A surface that mixes a small-residue hydrophobic patch with many carboxylates and an exposed stretch of backbone poses an awkward chemical problem, because a binder must cover the nonpolar part while finding partners for the polar groups it takes out of water. Such was the site on a DUF6894 domain-containing protein from Bradyrhizobium, approached here with an antibody Fv.

Target sequence: MTRYFFDYRPSDSEVAIDETGHELESLDAARAMAFAALGDAAFDKGRDAHEFRLTIDIREGSEVVGTATVTISTT

Starting Fv: VH: QVELVQSGAEVKKPGESLKISCKGSGYSPEFSSIGWVRQAPGKGLEWMGEILFYDSVTEYSPSFQGQVTISADKSISTAYLQWSSLKASDTAMYYCARRITTIYILRYWGQGTLVTVSS VL: DIALTQPASVSGSPGQSITISCTGTSSDIGGRSLVSWYQQHPGKAPKLMIYENSYRPSGVSNRFSGSKSGNTASLTISGLQAEDEADYYCSSRGSSSGTIVFGGGTKLTVL

Computed backbone of the complex, before any changes:
């Protein structure tokens, strides 16, 4: 078990720093958690807006060990 | 459609046990958390705690630690809130709400379960 | 845990604009936390009105807007209507894992 932190960026200028974290079995589990969160957020926000970029940085301690991003645009 | 359906209203006496439920549908439960929110008559919203389906880990608000038990059955996408011995001060409306882990937004709420505890 | 302070009540006349405040500290609202706002009519579940400080869910009137400056988040309702009479709660994540903190709630009366 390793504690991973998930910093959520719903825009280029706003961030929610995760000071709590989650105990997970692996980086792959952390990536799966980040992807599920982004998928849910993109589904919901896609009904509200037509263009946006959502990012989660996955940290172990202070080190970013992974980054997940969703970009939505429509024509 | 995401939907949270709670069990029906309860009328109980002090000292009785109670378990109420919140069944979810329309989403993958694995990385979802179901949280419980208390609202005493005429009062505000209070977060009680949540359970993550992924590992069945519960997190309690400090005010509710040891006062209630939150549990889940992932196979039927259901979370539970449970008292071993009800008090009159437990009279309140109880809502469940769903969030995806890492994001603290409560877009989806159950309809509420009214619990009345009186002699 | 953290405390989010809201006025107990606010009032306005139809057509006016009103603002409901939600004040925390530099370690929560003023820091790197995101604020949501919920509307609750009597006997109903809360409804999400604003998330991520300023975004509206689909189906929420553009008369509702949210902002955050310093340690204070604000919900502004323009063109006030009778149906806006309800209780309003701000929220942010708590300091403990898996917790959410709600403000004390504000009763909006439309006169």
């Amino acid at each position: 078990m390793t504690r991973y932190f998930f910093d959520y960026r719903p825009s280029d200028s706003e961030v929610a720093i995760d000071e709590t974290g989650h105990e997970l079995e692996s980086l792959d589990a952390a990536r799966a958690m980040a992807f599920a969160a982004l998928g849910d957020a993109a589904f919901d926000k896609g009904r509200d807006a037509h263009e946006f970029r959502l990012t989660i940085d996955i940290r172990e301690g202070s080190e970013v060990v992974g980054t997940a991003t969703v970009t939505i645009s429509t024509t | 459609q995401v939907e949270l359906v709670q069990s029906g209203a309860e009328v109980k006496k002090p000292g009785e046990s109670l378990k109420i439920s919140c069944k979810g549908s329309g989403y993958s439960p694995e990385f979802s958390s179901i949280g419980w929110v208390r609202q005493a008559p005429g009062k505000g919203l209070e977060w009680m705690g949540e359970i993550l389906f992924y590992d069945s880990v519960t997190e309690y608000s400090p005010s509710f630690q040891g006062q209630v038990t939150i549990s889940a059955d992932k196979s039927i996408s259901t979370a539970y809130l449970q008292w071993s011995s009800l008090k009159a001060s437990d009279t309140a409306m109880y809502y469940c709400a769903r969030r995806i882990t890492t994001i603290y937004i409560l877009r989806y709420w159950g309809q509420g379960t009214l619990v009345t505890v009186s002699s | 845990d953290i405390a989010l302070t809201q006025p107990a009540s606010v009032s306005g006349s139809p057509g006016q604009s009103i603002t409901i405040s939600c004040t925390g500290t530099s370690s929560d609202i003023g820091g790197r936390s995101l604020v949501s706002w919920y509307q609750q009519h009597p006997g109903k579940a809360p409804k999400l009105m604003i998330y991520e400080n300023s975004y509206r869910p689909s189906g929420v009137s553009n008369r509702f807007s949210g902002s955050k400056s310093g340690n204070t988040a604000s919900l502004t309702i323009s063109g006030l209507q009778a149906e806006d009479e309800a209780d309003y709660y701000c929220s942010s994540r708590g300091s403990s894992s898996g917790t959410i903190v709600f403000g004390g709630g504000t009763k909006l009366t439309v006169l």

All structures were predicted, and the binding outcomes were computed from their interfaces rather than measured. Numbering is sequential along each chain shown. Binder residues carry VH or VL, and those without a prefix belong to the target.

In the starting model, CDR-H3 lay against the helical residues M33, A36 and A37 and reached the strand residues F6 and Y8. VH R98 and VH R107 paired with the helix's aspartates, while VL met Y8, K45 and the loop from P10 to T20. This design was the first reference, and each mutant was built on and compared with the reference of the moment.

VL R32G with VL S97F gave a poorer predicted binder. In CDR-L1, VL R32 had rested against I17 and shared a backbone hydrogen bond with it, whereas glycine only grazed V15 and A16. In CDR-L3, phenylalanine made less contact with T20 than serine had. A more flexible CDR-L1 may have held the target loop less well, but the effects of the two substitutions could not be separated.

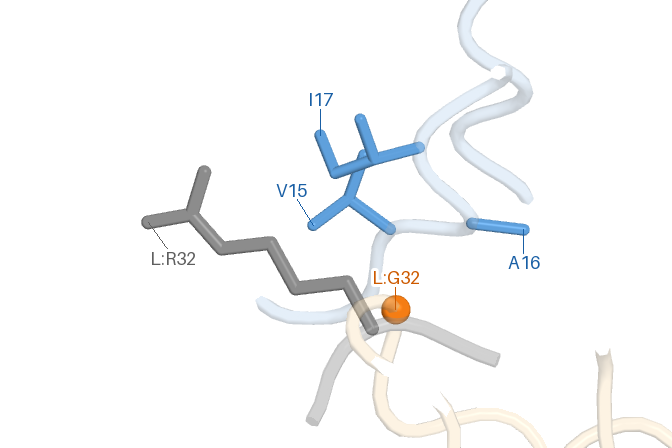
VL R32G beside target V15, A16 and I17, with the old side chain in gray, the new one in orange and target residues in blue. These views use one predicted model apiece and draw its polar contacts as dashes; the discussion ignores those that don't recur across predictions.

The VH I103F mutant was also a poorer predicted binder. Isoleucine at this CDR-H3 position had touched both Y8 and A37. Phenylalanine kept only Y8, and VL L34 lost its contact with P10. The ring was probably too bulky for the space between the target's strand and helix.

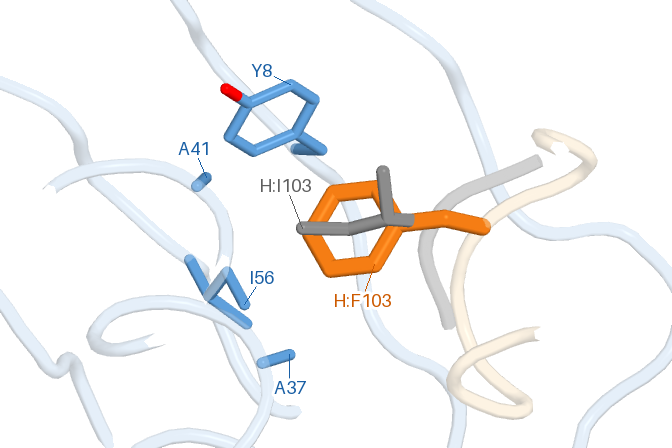
VH I103F among target Y8, A37, A41 and I56.

Combining VL E52A with VL S96N produced a far poorer predicted binder. VL E52, in CDR-L2, had hydrogen-bonded to Y8, lain against Y8 and P10, and formed a salt bridge with K45, while VL S96 had merely brushed T20. Removal of the glutamate was the likelier cause, but the mutant could not be placed reliably on the target, so its contacts remained unknown.

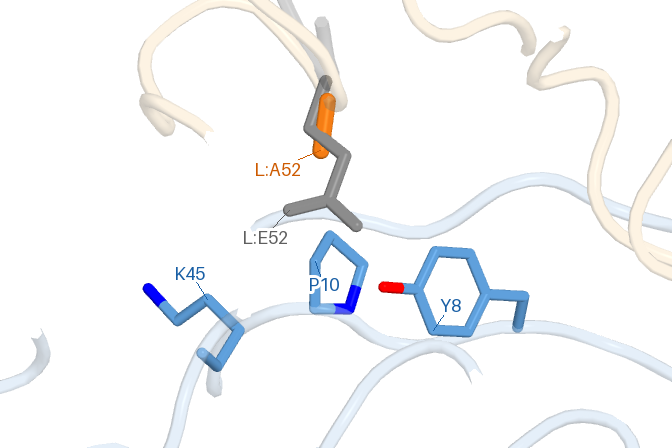
VL E52A with target Y8, P10 and K45.

VL S96G made a better predicted binder and became the reference. Like serine, glycine scarcely reached T20, and the differences lay elsewhere. VL S33 gained a backbone hydrogen bond with V15, VH R98 a salt bridge with D44, and VH I100 a contact with A41, although VL S97 eased away from T20. Glycine's backbone freedom in CDR-L3 may have let the whole Fv settle more closely.

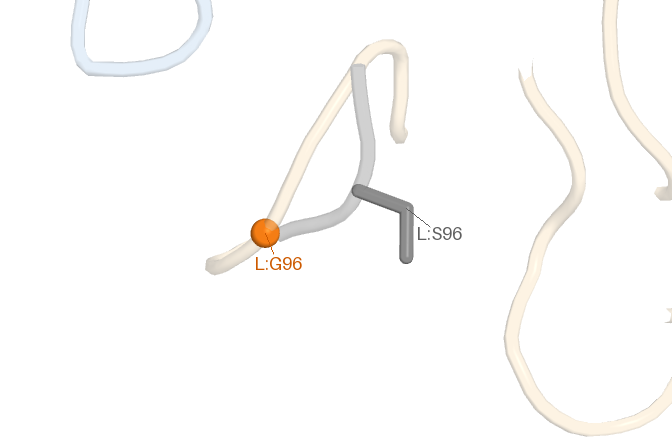
VL S96G, with no target residue near enough to be drawn.

With VH V57D, the Fv was again a better predicted binder. Valine at this CDR-H2 position had made no lasting contact, whereas aspartate formed a hydrogen bond with H22. A carboxylate can accept a hydrogen bond from an imidazole NH, which valine's side chain cannot do, and this plausibly explained the gain. The substitution joined VL S96G in the reference.

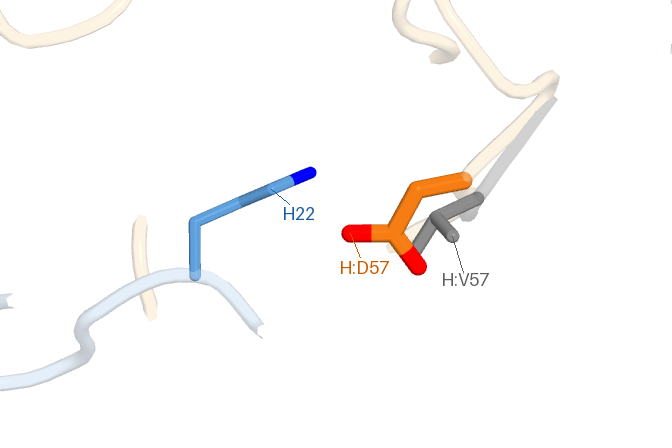
VH V57D next to target H22.

VL E52V yielded a far poorer predicted binder. Valine preserved the contact with P10 but could supply neither the hydrogen bond to Y8 nor the salt bridge to K45. CDR-H3 also lost contacts with A16, A41 and D44. Because this substitution stood alone, it suggested that the position depended on its carboxylate and that nonpolar contact was no replacement.

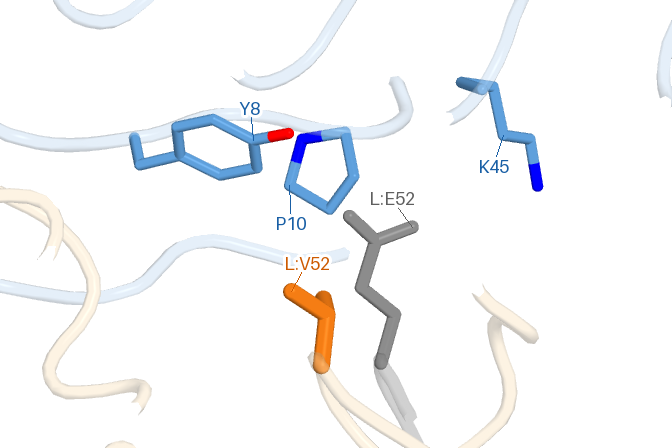
VL E52V with target Y8, P10 and K45.

The mutant carrying VL L34Y and VL S97R was a far poorer predicted binder. VL L34, in CDR-L1, had nestled among Y8, P10, E14, V15 and A16. Tyrosine hydrogen-bonded to the E14 backbone but gave up Y8 and V15, and the backbone bond between VL R32 and I17 disappeared. The new arginine leaned on T20 while bringing its positive charge close to target R3. Crowding at the loop, charge repulsion or both could have been responsible.

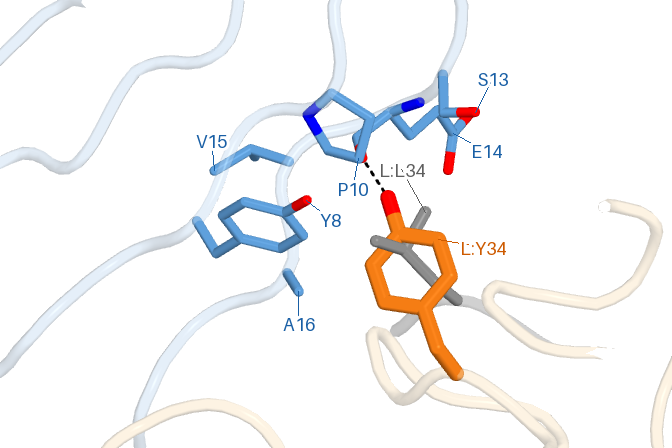
VL L34Y among target Y8, P10, S13, E14, V15 and A16.

A poorer predicted binder resulted from VH Y104F. The CDR-H3 tyrosine had lain against A16, but without its hydroxyl the ring kept no steady contact with the target. The salt bridge from VH R98 to D44 and the contact of VH I100 with A41 went too. The hydroxyl may have helped position the loop, though no hydrogen bond to the target accounted for its effect.

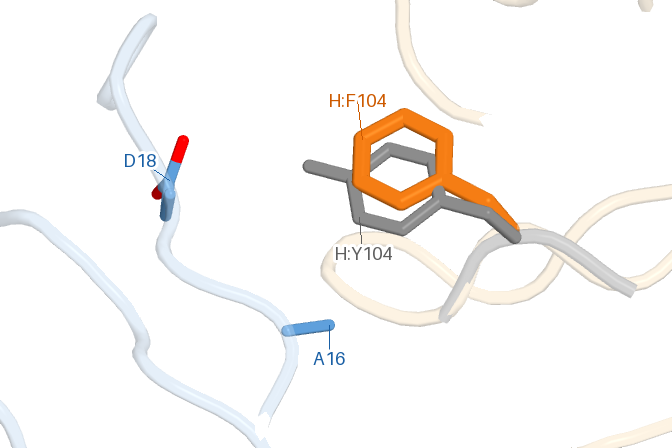
VH Y104F near target A16 and D18.

Together, VL D28K and VL S33V made a poorer predicted binder. Neither aspartate nor lysine at VL position 28 engaged the target steadily, and valine retained the backbone hydrogen bond that serine had made with V15. Elsewhere, VH Y108 drew away from D44 and VL G96 gained a hydrogen bond to T20. These contacts did not clearly explain the decline.

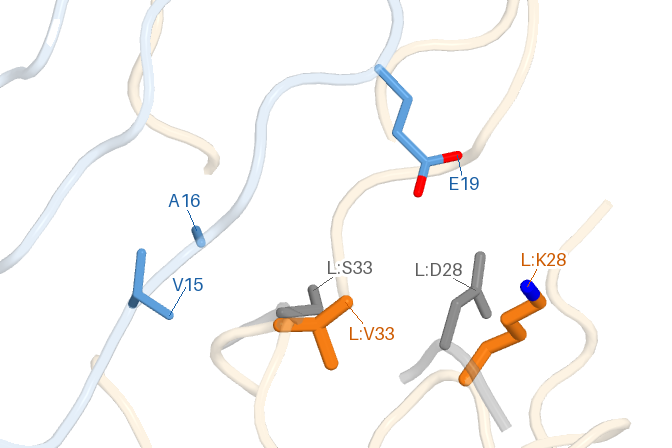
VL S33V and VL D28K with target V15, A16 and E19.

VH S28R paired with VL G98N gave a better predicted binder, and both were carried into the reference. In CDR-H1, serine had found no steady partner, while the longer, positive arginine reached D40 to form a salt bridge. VL N98 lost glycine's faint contact with T20, but nearby VL G96 now hydrogen-bonded through its backbone to E19 and T20, and VH T102 gained contact with M33. The added charge suited the acidic helix, although neither substitution was tested alone.

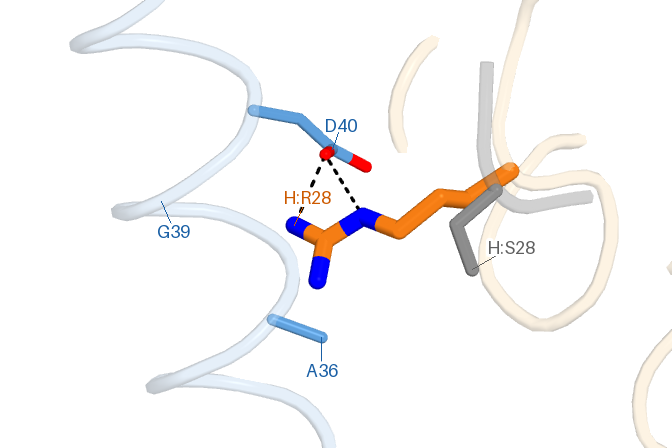
VH S28R beside target A36, G39 and D40.

VH E59P with VH I103V left a comparable predicted binder, so the reference stayed as it was. Proline removed only a glancing contact between CDR-H2 and T20. Valine kept Y8 and lost A37, just as phenylalanine had at VH position 103. Unless proline compensated, this implied that the A37 contact was dispensable and that the earlier penalty had come from bulk.

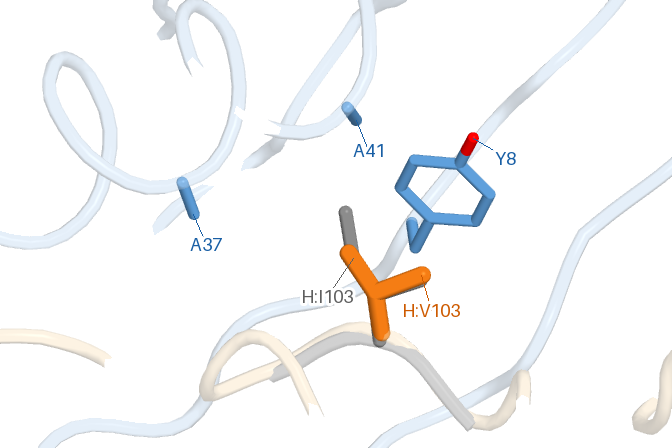
VH I103V with target Y8, A37 and A41.

VL E52W turned the reference into a far poorer predicted binder. Tryptophan lay against target P10, F52 and L54, but the bonds to Y8 and K45 were gone. The Fv shifted on the target, and CDR-H3 lost contacts with M33, A41 and D44. A large hydrophobic surface thus appeared no more able than a small one to stand in for the carboxylate.

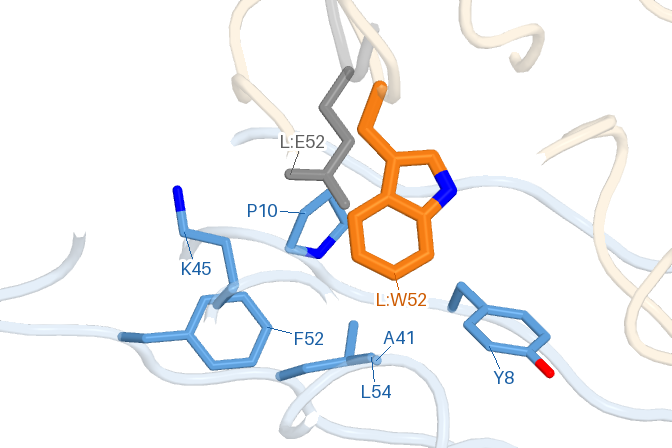
VL E52W among target Y8, P10, A41, K45, F52 and L54.

The VL R32K mutant was about as good a predicted binder as the reference and was not kept. Lysine preserved both the packing and the backbone hydrogen bond with I17, while dropping the salt bridge that arginine had by then formed with E19. A long side chain lying along I17 seemed to matter more than that particular charge pair.

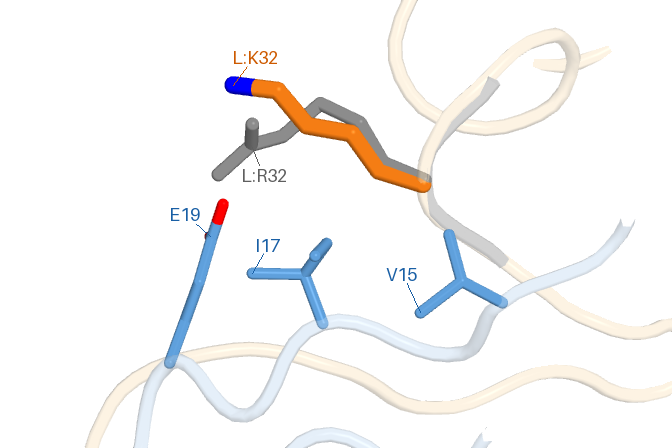
VL R32K beside target V15, I17 and E19.

VH T102S led to a far poorer predicted binder. This CDR-H3 threonine had fitted against F6 and M33, whereas serine, lacking the methyl group, only skimmed F6 and Y8. Across the interface, CDR-L1 lost its backbone hydrogen bonds with V15 and I17. The methyl probably filled a small hydrophobic recess and helped fix the Fv's orientation.

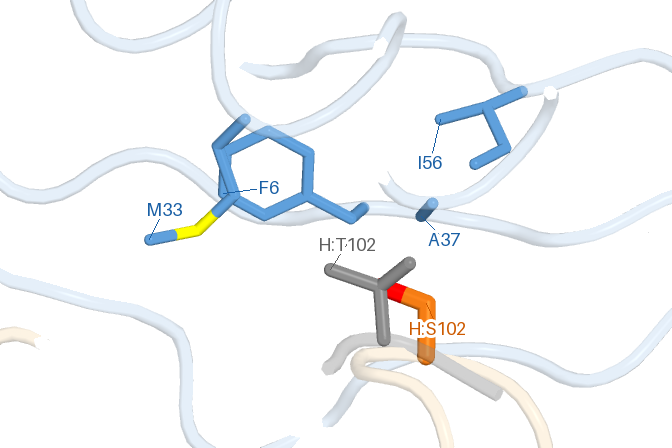
VH T102S among target F6, M33, A37 and I56.

VL L34F likewise gave a far poorer predicted binder. Phenylalanine kept leucine's contacts with the target loop but lost Y8. In addition, VL E52 no longer packed against Y8, and VL S33 lost its backbone bond with V15. Taken with the tyrosine mutant, this suggested that a flat, rigid ring fitted badly where branched leucine could touch strand and loop at once.

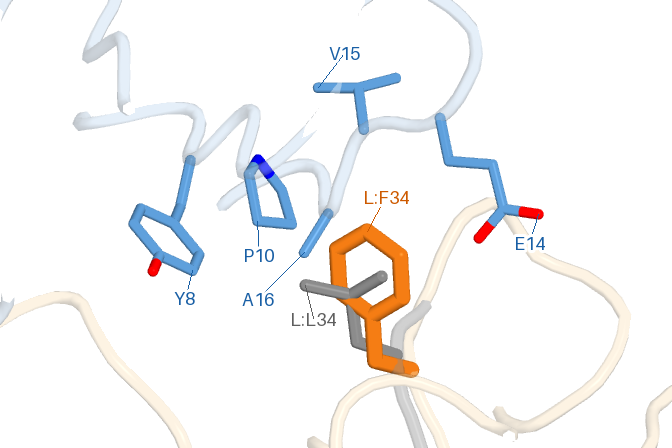
VL L34F among target Y8, P10, E14, V15 and A16.

After VH L52F, the Fv was a far poorer predicted binder. Leucine in CDR-H2 had only just reached H22 and M33, and phenylalanine pressed against both. However, VH T102 lost M33, VH Y104 lost A16, and VL R32 lost its backbone bond with I17. The larger ring apparently won its local contacts by displacing more useful ones.

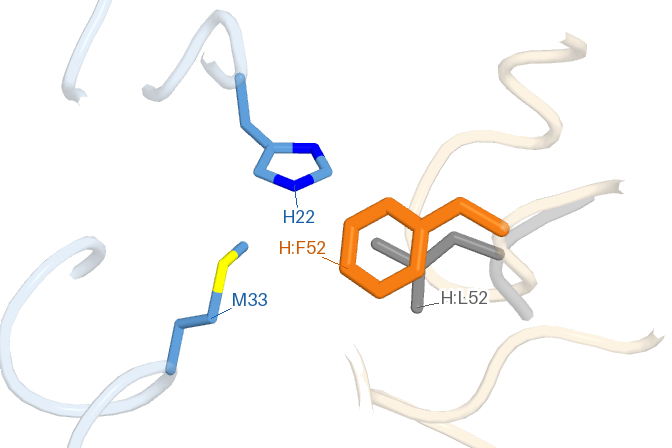
VH L52F next to target H22 and M33.

Introducing VH D55M and VH I100L together made a far poorer predicted binder. VH D55, in CDR-H2, had hydrogen-bonded to H22, while methionine only brushed M1, E23 and L24. In CDR-H3, leucine kept D40 and A41 but missed A37, which the differently branched isoleucine had reached. The lost polar bond and the altered fit on the helix were both plausible causes.

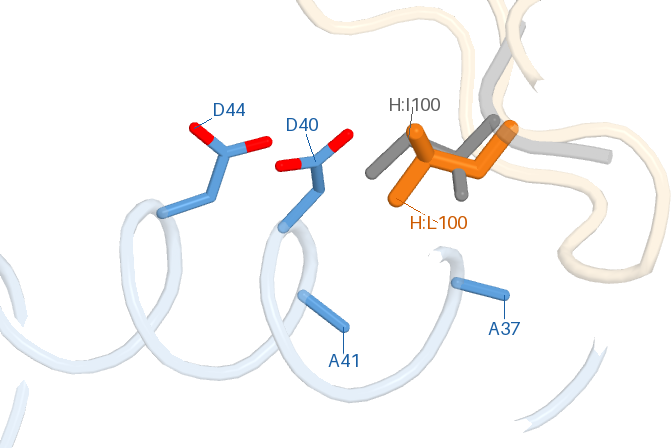
VH I100L with target A37, D40, A41 and D44.

The best design overall carried VH S28R, VH V57D, VL S96G and VL G98N. It was a far better predicted binder than the start, and its interface was modelled with confidence.

Final Fv: VH: QVELVQSGAEVKKPGESLKISCKGSGYRPEFSSIGWVRQAPGKGLEWMGEILFYDSDTEYSPSFQGQVTISADKSISTAYLQWSSLKASDTAMYYCARRITTIYILRYWGQGTLVTVSS VL: DIALTQPASVSGSPGQSITISCTGTSSDIGGRSLVSWYQQHPGKAPKLMIYENSYRPSGVSNRFSGSKSGNTASLTISGLQAEDEADYYCSSRGSGSNTIVFGGGTKLTVL

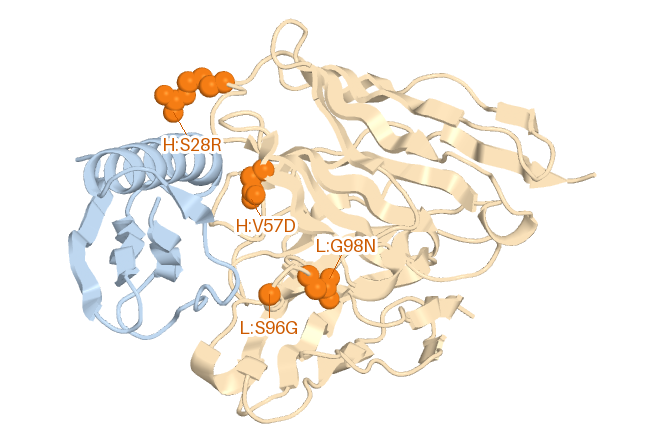
The whole final complex, with the target in pale blue, the binder in pale orange and the side chains that differ from the start as orange spheres.

The predictions favored compact, branched side chains at the hydrophobic center: VH T102 against F6 and M33, VL L34 between Y8 and the loop, isoleucine or perhaps valine at VH position 103, and probably VH I100 on the helix. Around these they favored matched polar partners, above all the carboxylate of VL E52 for Y8 and K45. The best model also placed VH D55 and VH D57 beside H22, and set VH R28, VH R98 and VH R107 along the acidic row of D40, D44 and D48.

Along the target loop, the predictions favored backbone pairing through VL positions 32, 33 and 96, with arginine or lysine at the first and glycine at the last, and with VH Y104 against A16. They disfavored removing the VL E52 carboxylate, trimming VH T102 to serine, and putting aromatic rings in place of VL L34, VH L52 or VH I103. Added contact at one position was generally a poor trade when it cost backbone hydrogen bonds with the loop.